# Editing an antibody against a Desulfosarcina protein

The target is the glycoside hydrolase family 13 N-terminal domain-containing protein from Desulfosarcina.

Target sequence: MKPMVWMAVAGCLLIAGCAAHDYRREGRAVTLILRKPDAHEVVLLTSLDRFSPRPAKNISGAWEVTLPATQPFRYFYRIDGVPFVPDCPLKEKDDFGSENCVFDPQL

Starting Fv, with heavy (HC) and light (LC) chains each numbered sequentially: VH: QVQLVQSGAEVKKPGSSVKVSCKASGYNFTDDTIHWVRQAPGQGLEWMGWILPGGNKLQYNEKFKGRVTITADKSTSTAYMELSSLRSEDTAVYYCARLTLLSNYWGQGTTVTVSS VL: DIQMTQSPSSLSASVGDRVTITCKASQNISSYLAWYQQKPGKAPKSLISSATNLQSGVPSRFSGSGSGTDFTLTISSLQPEDFATYFCQQQYSDPYTFGQGTKVEIK

Predicted structure:
């Protein structure tokens, strides 16, 4: 049982690496991070500018976009042109059933 | 090969609704968006919205919000567009399309005629 | 909404001519532009994706160029089967708008 518990924990850590979504907050800015090493293009779409594409910068297979952290916003990604909603901790659906991730600077 | 096969032509009265189907084959239906585009007689192309069948993501053109509903059935690989409260200016050919940055494929079109 | 303006609205040319059709976006759309050919009574056929990428099965006489706001479709040597209407479409942000079309007539 002990080796299987450790293998399950290691498997969860590998799955956590595959979970892919993260952020870091530095003062009045937030950097959204999406780990998709096989992607050729990642763009972020947010409510801050009515979902205009914002190209993410590839830093060793992690795709990063830095945004103001001064107000809540909704977001999702396009990965090689295909919409993608990561497993972010806070989500909302609109009246038509479409899902977005939410960043809230007060949380 | 990617194929999008649409339902047949419809004649409708004003105030009614129409539901057009689009059966996809030749790719994984849940991997890419399906778009709906219409073309009135002698006119250009007008984008209506898209759905991602594999995710909880869709978008509508604001012009049609409240009248259009786009859905997908993963078990049959079929997308649907329903337009309600039909008017004569809704007379058009309605297309489904798989539009990506790499490739674009179109259904054959469905003619919807709205007349009294 | 991003307005797409095509020029010319129609043209006549001879077999063998070089034909150029332009598409101008009302704002920067990067390279998110597609070109389609449509013949009477038929669905649009994809020619070019992402401004420059020739689609499978499309003759090499078709090419696309441009980025930002100014885009061009070129037919290097016009053939009788190229009689059609050509549309551009921006795929930058919703609504994914089309140009008004350019009708190409042979002769």
């Amino acid at each position: 049982m002990k080796p299987m518990v450790w293998m399950a924990v290691a498997g969860c850590l590998l799955i956590a690496g595959c979970a892919a979504h993260d952020y870091r907050r530095e003062g009045r800015a937030v950097t959204l991070i999406l780990r998709k090493p096989d992607a050729h293009e990642v763009v972020l779409l947010t409510s801050l500018d009515r979902f205009s594409p914002r190209p993410a910068k590839n830093i060793s297979g992690a795709w990063e976009v830095t945004l103001p952290a001064t107000q809540p916003f909704r977001y999702f990604y396009r990965i090689d042109g295909v919409p993608f909603v990561p497993d972010c901790p806070l989500k909302e659906k609109d009246d038509f059933g479409s899902e977005n991730c939410v960043f809230d600077p007060q949380l | 090969q990617v194929q999008l096969v649409q339902s047949g032509a419809e004649v409708k009265k004003p105030g009614s609704s129409v539901k057009v189907s689009c059966k996809a084959s030749g790719y994984n239906f849940t991997d890419d968006t399906i778009h709906w585009v219409r073309q009135a007689p002698g006119q250009g192309l007008e984008w209506m919205g898209w759905i991602l069948p594999g995710g909880n993501k869709l978008q509508y053109n604001e012009k049609f919000k409240g009248r259009v509903t786009i859905t997908a059935d993963k078990s049959t690989s079929t997308a649907y567009m329903e337009l309600s409260s039909l008017r004569s200016e809704d007379t058009a050919v309605y297309y489904c399309a798989r539009l990506t940055l790499l490739s674009n494929y179109w259904g054959q079109g469905t003619t919807v005629t709205v007349s009294s | 909404d991003i307005q797409m303006t095509q020029s010319p609205s129609s043209l006549s040319a001879s077999v063998g001519d070089r034909v150029t059709i332009t598409c101008k976006a009302s704002q920067n759309i990067s390279s998110y532009l597609a070109w389609y050919q449509q013949k009477p009574g038929k669905a649009p056929k994809s020619l070019i994706s992402s401004a420059t990428n020739l689609q499978s099965g499309v003759p090499s006489r078709f090419s696309g160029s441009g980025s930002g706001t100014d885009f061009t479709l070129t037919i290097s040597s016009l053939q009788p089967e190229d009689f059609a209407t050509y549309f551009c479409q921006q795929q930058y942000s919703d609504p994914y708008t089309f140009g008004q079309g350019t009708k190409v007539e042979i002769k």

All structures and binding changes here are computed predictions, and none has been confirmed by measurement.

## Step 1: LC Y92R/S93N/Y96F

Problem: How do these CDR-L3 edits affect the starting design?

Solution: The variant is a better predicted binder and becomes the incumbent. LC Arg92 still packs on target Pro53, and trades tyrosine's backbone hydrogen bond to target Arg78 for a salt bridge with Glu41. LC Asn93 reaches further than serine, packing on target Pro53 and hydrogen-bonding to Arg78 and the Phe51 backbone. LC Phe96, lacking a hydroxyl, packs on target Arg78 instead of hydrogen-bonding, while LC Asp94 gains a salt bridge to that arginine. Charge pairing plausibly helps, but no edit earns individual credit.

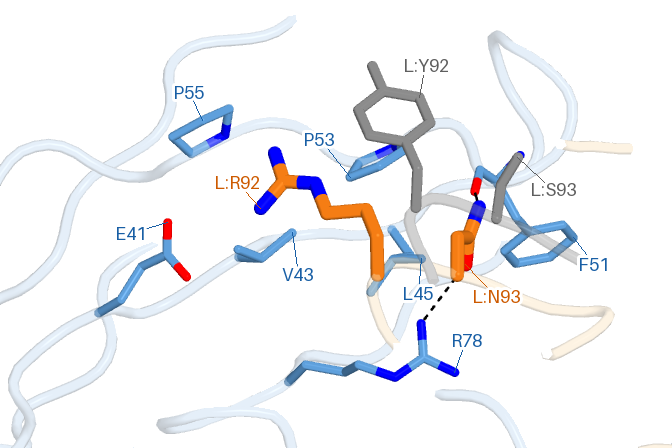
LC Y92R/S93N near target Glu41, Phe51, Pro53 and Arg78, with old side chains gray, new ones orange and target residues blue. Throughout, dashed lines are the polar contacts of just the one model drawn; some don't hold up in repeat predictions, and the text doesn't count them.

## Step 2: HC N56R/L58Y and LC R92A

Problem: What follows from enlarging these CDR-H2 residues while trimming CDR-L3?

Solution: This is a far poorer predicted binder, with no reliable placement. In the incumbent, HC Asn56 and Leu58 make backbone hydrogen bonds to target strand residues Glu99 and Ser98. Bulk might disturb that pairing, and LC Ala92 cannot form a salt bridge with target Glu41.

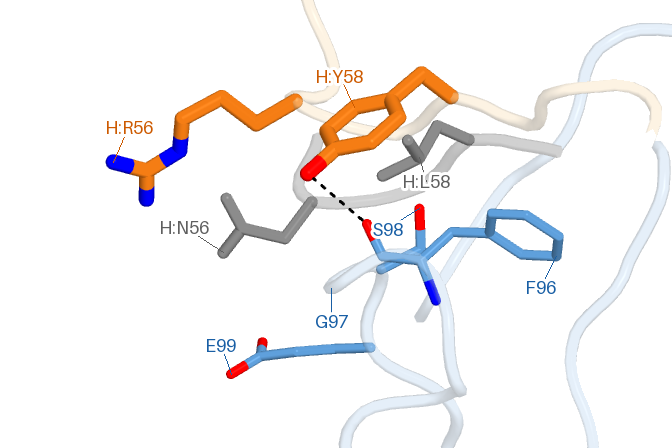
HC N56R/L58Y beside target Phe96 through Glu99.

## Step 3: LC Y32N

Problem: How does asparagine compare with tyrosine in CDR-L1?

Solution: It makes a much poorer predicted binder. LC Tyr32 hydrogen-bonds to target Glu41, which the shorter asparagine only grazes. The pose shifts, separating LC Asn93 from the target's Phe51 backbone and LC Phe96 from target Arg78. Reach seems to matter.

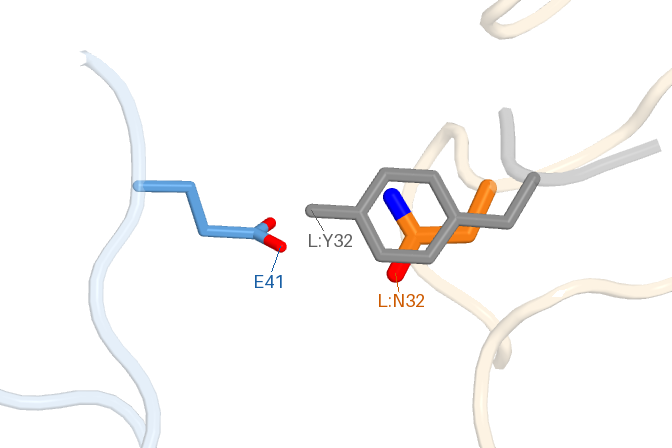
LC Y32N with target Glu41.

## Step 4: HC K57N

Problem: What happens when this CDR-H2 lysine becomes asparagine?

Solution: The result is a far poorer predicted binder that cannot be placed confidently. HC Lys57 packs on target Phe76 and Val85 and hydrogen-bonds to Ser98, Asn100 and the Glu99 backbone. Asparagine probably lacks the length to do both jobs.

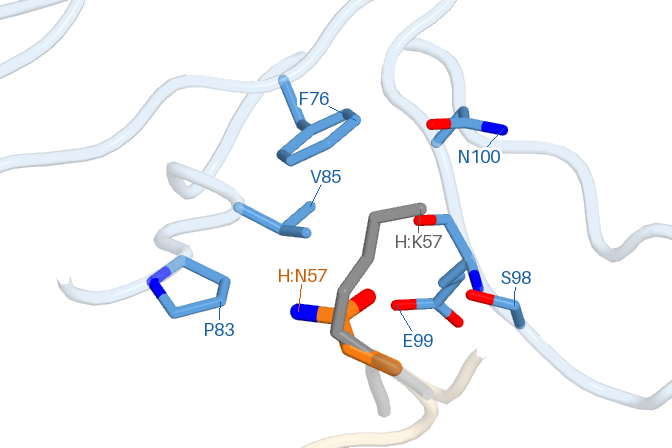
HC K57N overlaid on the earlier pose, near target Phe76, Val85 and Ser98 through Asn100.

## Step 5: HC L102K

Problem: What does exchanging leucine for lysine do in CDR-H3?

Solution: It gives a far better predicted binder, and HC Lys102 is carried forward in the new incumbent. Neither side chain touches the target steadily. HC Leu58 gains packing on target Gly97, but the contacts do not explain so large a change.

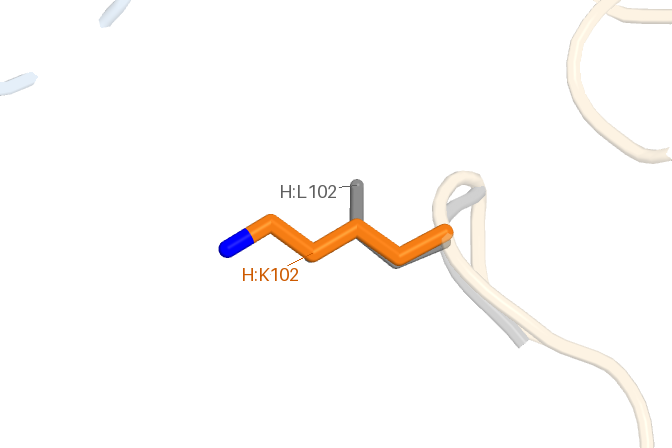
HC L102K, with no target residue close enough to draw.

## Step 6: HC K57M

Problem: How does methionine fare at this CDR-H2 position?

Solution: The design is a much poorer predicted binder, and its pose is uncertain. Methionine approaches lysine's length but has no charged amine for target Ser98, Glu99 and Asn100, suggesting that length alone is insufficient.

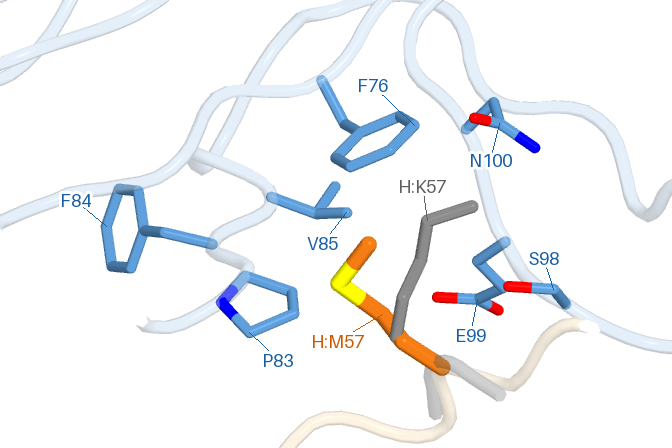
HC K57M near target Phe76, Val85 and Ser98 through Asn100.

## Step 7: HC L58Y

Problem: What does this CDR-H2 tyrosine do alone?

Solution: The variant is a poorer predicted binder. HC Tyr58 keeps leucine's contacts with target Gly97 and Ser98, adding packing on Phe96 and hydrogen bonds to the Phe96 and Gly97 backbones. However, HC Lys57 loses its hydrogen bond to target Ser98, which may outweigh those gains.

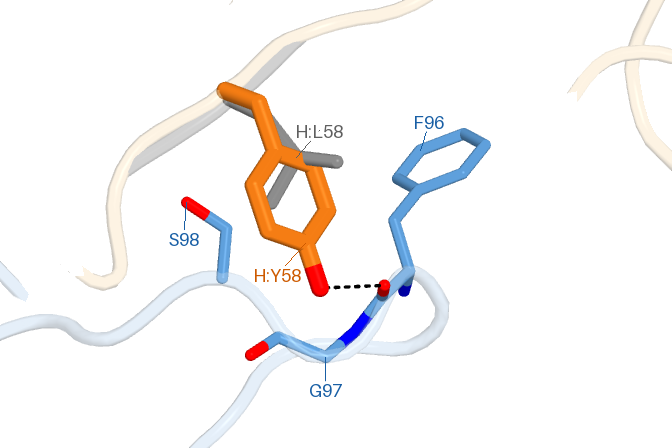
HC L58Y beside target Phe96, Gly97 and Ser98.

## Step 8: HC L52N

Problem: How does an amide compare with leucine here in CDR-H2?

Solution: A far poorer predicted binder results, without a dependable pose. HC Leu52 packs on target Pro83, whose nonpolar ring presumably offers little to a polar side chain.

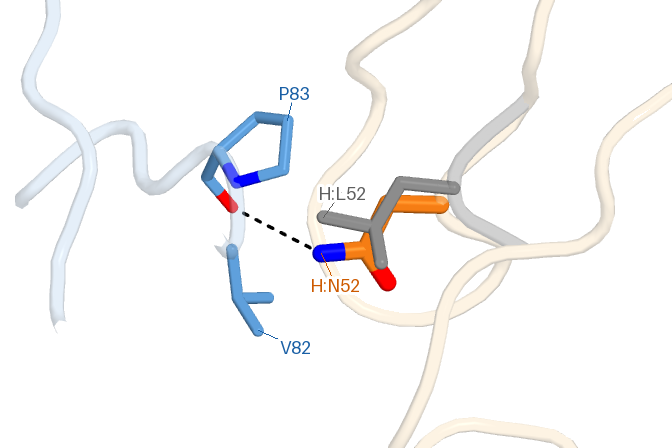
HC L52N near target Val82 and Pro83.

## Step 9: HC L52A/L58F and LC Y32R

Problem: How does the incumbent respond to these CDR-H2 and CDR-L1 edits?

Solution: The variant is a much poorer predicted binder with unresolved placement. HC Ala52 offers target Pro83 less surface, HC Phe58 brings bulk toward target Gly97, and LC Arg32 replaces a hydrogen-bond partner of target Glu41. Any could be responsible.

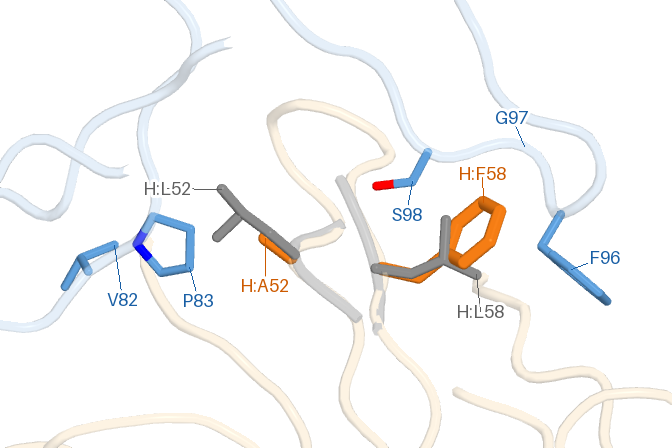
HC L52A/L58F overlaid on the earlier pose, near target Pro83, Gly97 and Ser98.

## Step 10: HC K57I

Problem: What is the effect of a branched hydrophobic residue at this CDR-H2 site?

Solution: Isoleucine yields a far poorer predicted binder, and no convincing pose emerges. It might suit target Phe76 and Val85, but cannot supply lysine's side-chain hydrogen bonds.

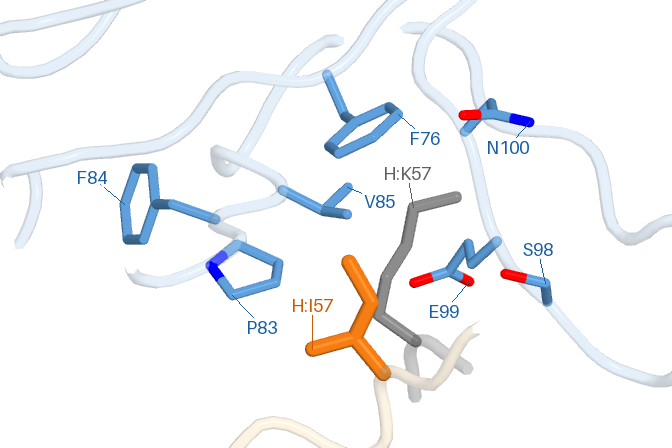
HC K57I overlaid on the earlier pose, near target Phe76, Val85 and Asn100.

## Step 11: HC D32N/G55Y and LC N93Q

Problem: What comes of editing CDR-H1, CDR-H2 and CDR-L3 together?

Solution: This is a much poorer predicted binder, with no trustworthy pose. In the incumbent, HC Asp32 only brushes target Val82 and HC Gly55 makes no lasting contact. Losing glycine could strain its loop, or the longer LC Gln93 could misalign with target Phe51 and Arg78.

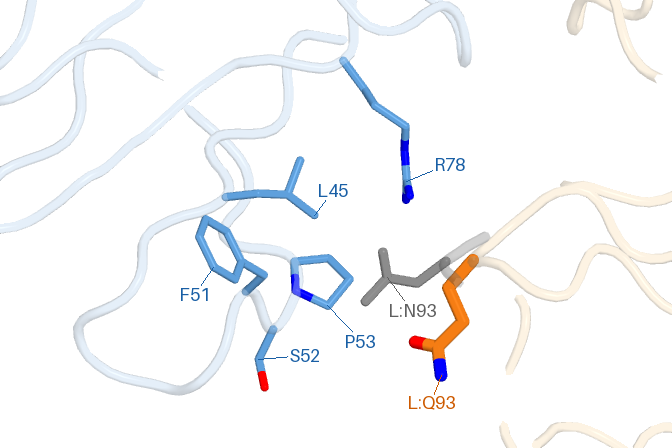
LC N93Q near target Phe51, Pro53 and Arg78.

## Step 12: HC L52V/L58S and LC F96T

Problem: How do smaller side chains perform in CDR-H2 and CDR-L3?

Solution: Together they make a far poorer predicted binder. HC Val52 still touches target Pro83 and HC Ser58 retains the backbone bond to target Ser98, but position 58's packing disappears and LC Thr96 misses target Arg78. HC Thr33 leaves target Pro83, HC Leu101 leaves target Asp80, and LC Arg92 loses its salt bridge, suggesting widespread loosening.

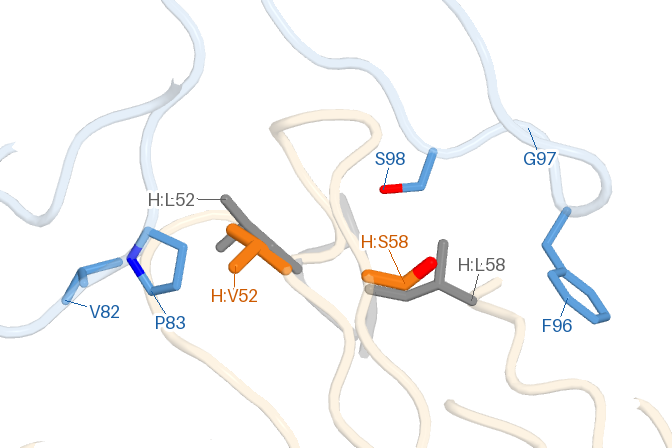
HC L52V/L58S near target Pro83, Gly97 and Ser98.

## Step 13: HC K57R/L101F and LC F96P

Problem: What happens with arginine in CDR-H2, phenylalanine in CDR-H3 and proline in CDR-L3?

Solution: The combination is a much poorer predicted binder and cannot be positioned reliably. HC Arg57 preserves the charge, but HC Phe101 may crowd target Asp80 and Gly81, where leucine packs, and LC Pro96 removes the aromatic ring facing target Arg78. The effects are inseparable.

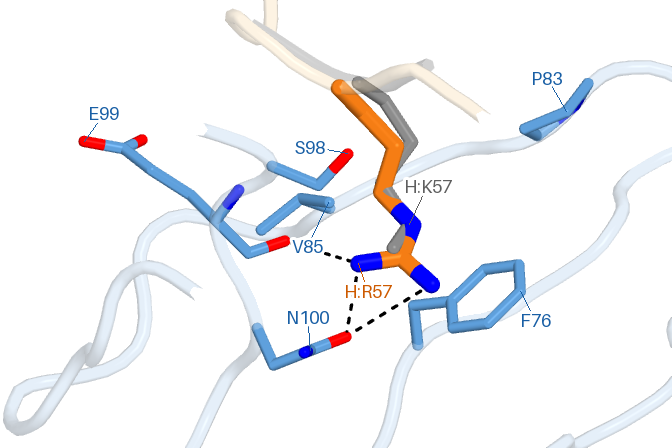
HC K57R near target Phe76, Val85 and Ser98 through Asn100.

## Step 14: HC L58T and LC N93A/F96A

Problem: What does shortening these CDR-H2 and CDR-L3 residues do?

Solution: It produces a far poorer predicted binder. HC Thr58 keeps only the backbone bond to target Ser98. LC Ala93 still packs on target Pro53 but loses the hydrogen bonds to Phe51 and Arg78, and LC Ala96 also falls short of that arginine. These losses probably accumulate.

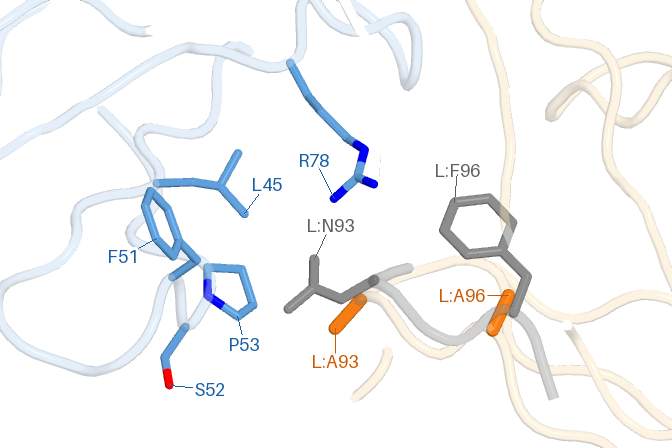
LC N93A/F96A near target Phe51, Pro53 and Arg78.

## Step 15: HC L101N

Problem: How does asparagine fare at this CDR-H3 position?

Solution: The variant is a much poorer predicted binder. Leucine's packing on the target's Asp80–Gly81 loop dwindles to a graze, HC Leu58 leaves target Gly97, and LC Asn93 loses its bond to target Phe51. Despite its aspartate, the loop apparently favors leucine's nonpolar shape.

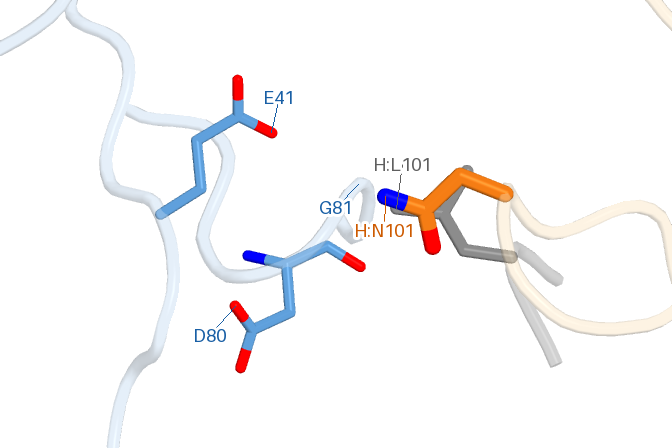
HC L101N near target Glu41, Asp80 and Gly81.

## Step 16: LC F96Q

Problem: How does glutamine compare with phenylalanine in CDR-L3?

Solution: It gives a poorer predicted binder. Packing on target Arg78 disappears. LC Arg92 gains a backbone hydrogen bond to that residue but loses its salt bridge with target Glu41, and LC Asn93 releases target Phe51. The ring may help seat the whole loop.

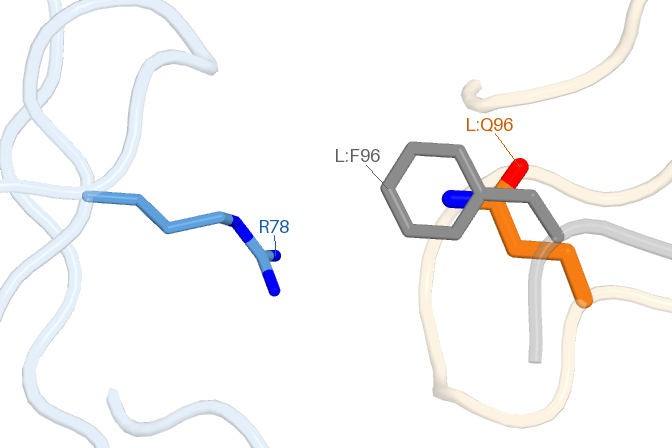
LC F96Q with target Arg78.

## Step 17: HC N56H/K57R and LC Y32V

Problem: What follows from these CDR-H2 edits plus valine in CDR-L1?

Solution: A far poorer predicted binder emerges. HC Arg57 keeps most of lysine's contacts, though it packs on target Ser98 instead of hydrogen-bonding. HC His56 loses the backbone pairing with target Glu99, LC Val32 misses target Glu41, and HC Lys65 leaves target Phe96. Arginine's own effect remains unknown.

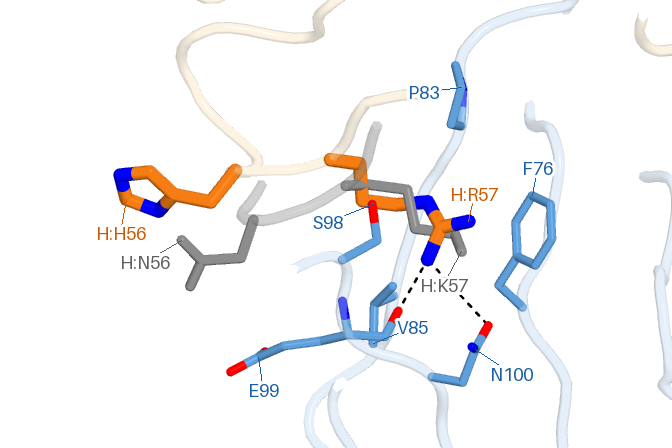
HC N56H/K57R near target Phe76, Val85 and Ser98 through Asn100.

## Step 18: HC L101I and LC Y32I/F96S

Problem: How do isoleucines in CDR-H3 and CDR-L1 combine with serine in CDR-L3?

Solution: They make a much poorer predicted binder. HC Ile101 merely skims target Asp80, while LC Ile32 and Ser96 lose steady contact. Links from HC Leu58, LC Arg92 and LC Asn93 to target Gly97, Glu41 and Phe51, respectively, also break. New packing by HC Leu52 on target Val82 and HC Lys57 on target Pro83 apparently cannot compensate.

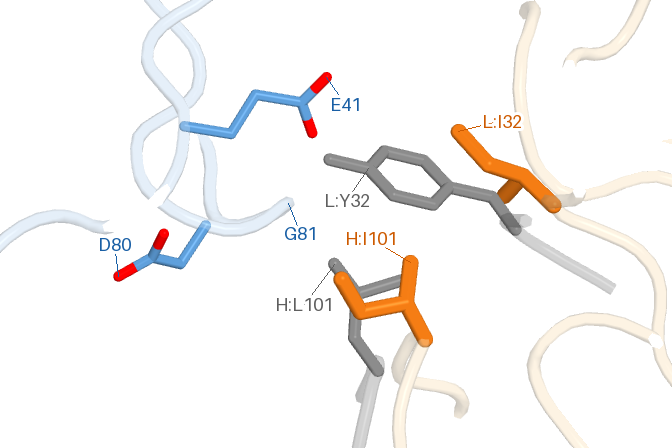
HC L101I and LC Y32I near target Glu41, Asp80 and Gly81.

## What this target wants

The best design, from step 5, combines LC Y92R/S93N/Y96F with HC L102K. It is a far better predicted binder than the start, with a confidently modelled interface.

Final sequence: VH: QVQLVQSGAEVKKPGSSVKVSCKASGYNFTDDTIHWVRQAPGQGLEWMGWILPGGNKLQYNEKFKGRVTITADKSTSTAYMELSSLRSEDTAVYYCARLTLKSNYWGQGTTVTVSS VL: DIQMTQSPSSLSASVGDRVTITCKASQNISSYLAWYQQKPGKAPKSLISSATNLQSGVPSRFSGSGSGTDFTLTISSLQPEDFATYFCQQQRNDPFTFGQGTKVEIK

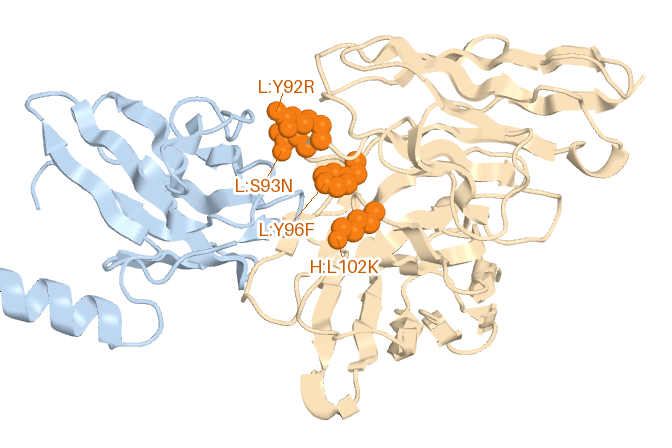
The final complex, with target pale blue, binder pale orange and side chains changed from the start as orange spheres.

On HC, the predictions favor a long side chain with a charged tip, Lys57, spanning target Phe76, Val85 and Ser98 through Asn100, flanked by backbone hydrogen bonds from Asn56 and Leu58. They favor nonpolar packing from HC Leu52 on target Pro83, alongside HC Thr33 and Trp50, and from HC Leu101 on target Asp80 and Gly81. HC Lys102 is favored for reasons the contacts leave unclear.

On LC, they favor complementary partners for the target's charges: Tyr32 and Arg92 for Glu41, and hydrogen-bonding Asn93, acidic Asp94 and aromatic Phe96 for Arg78.

They argue against uncharged residues at HC 57, polar replacements for HC Leu52 or Leu101, shrinking LC Tyr32 or Phe96, and tyrosine at HC 58, even though it adds contacts.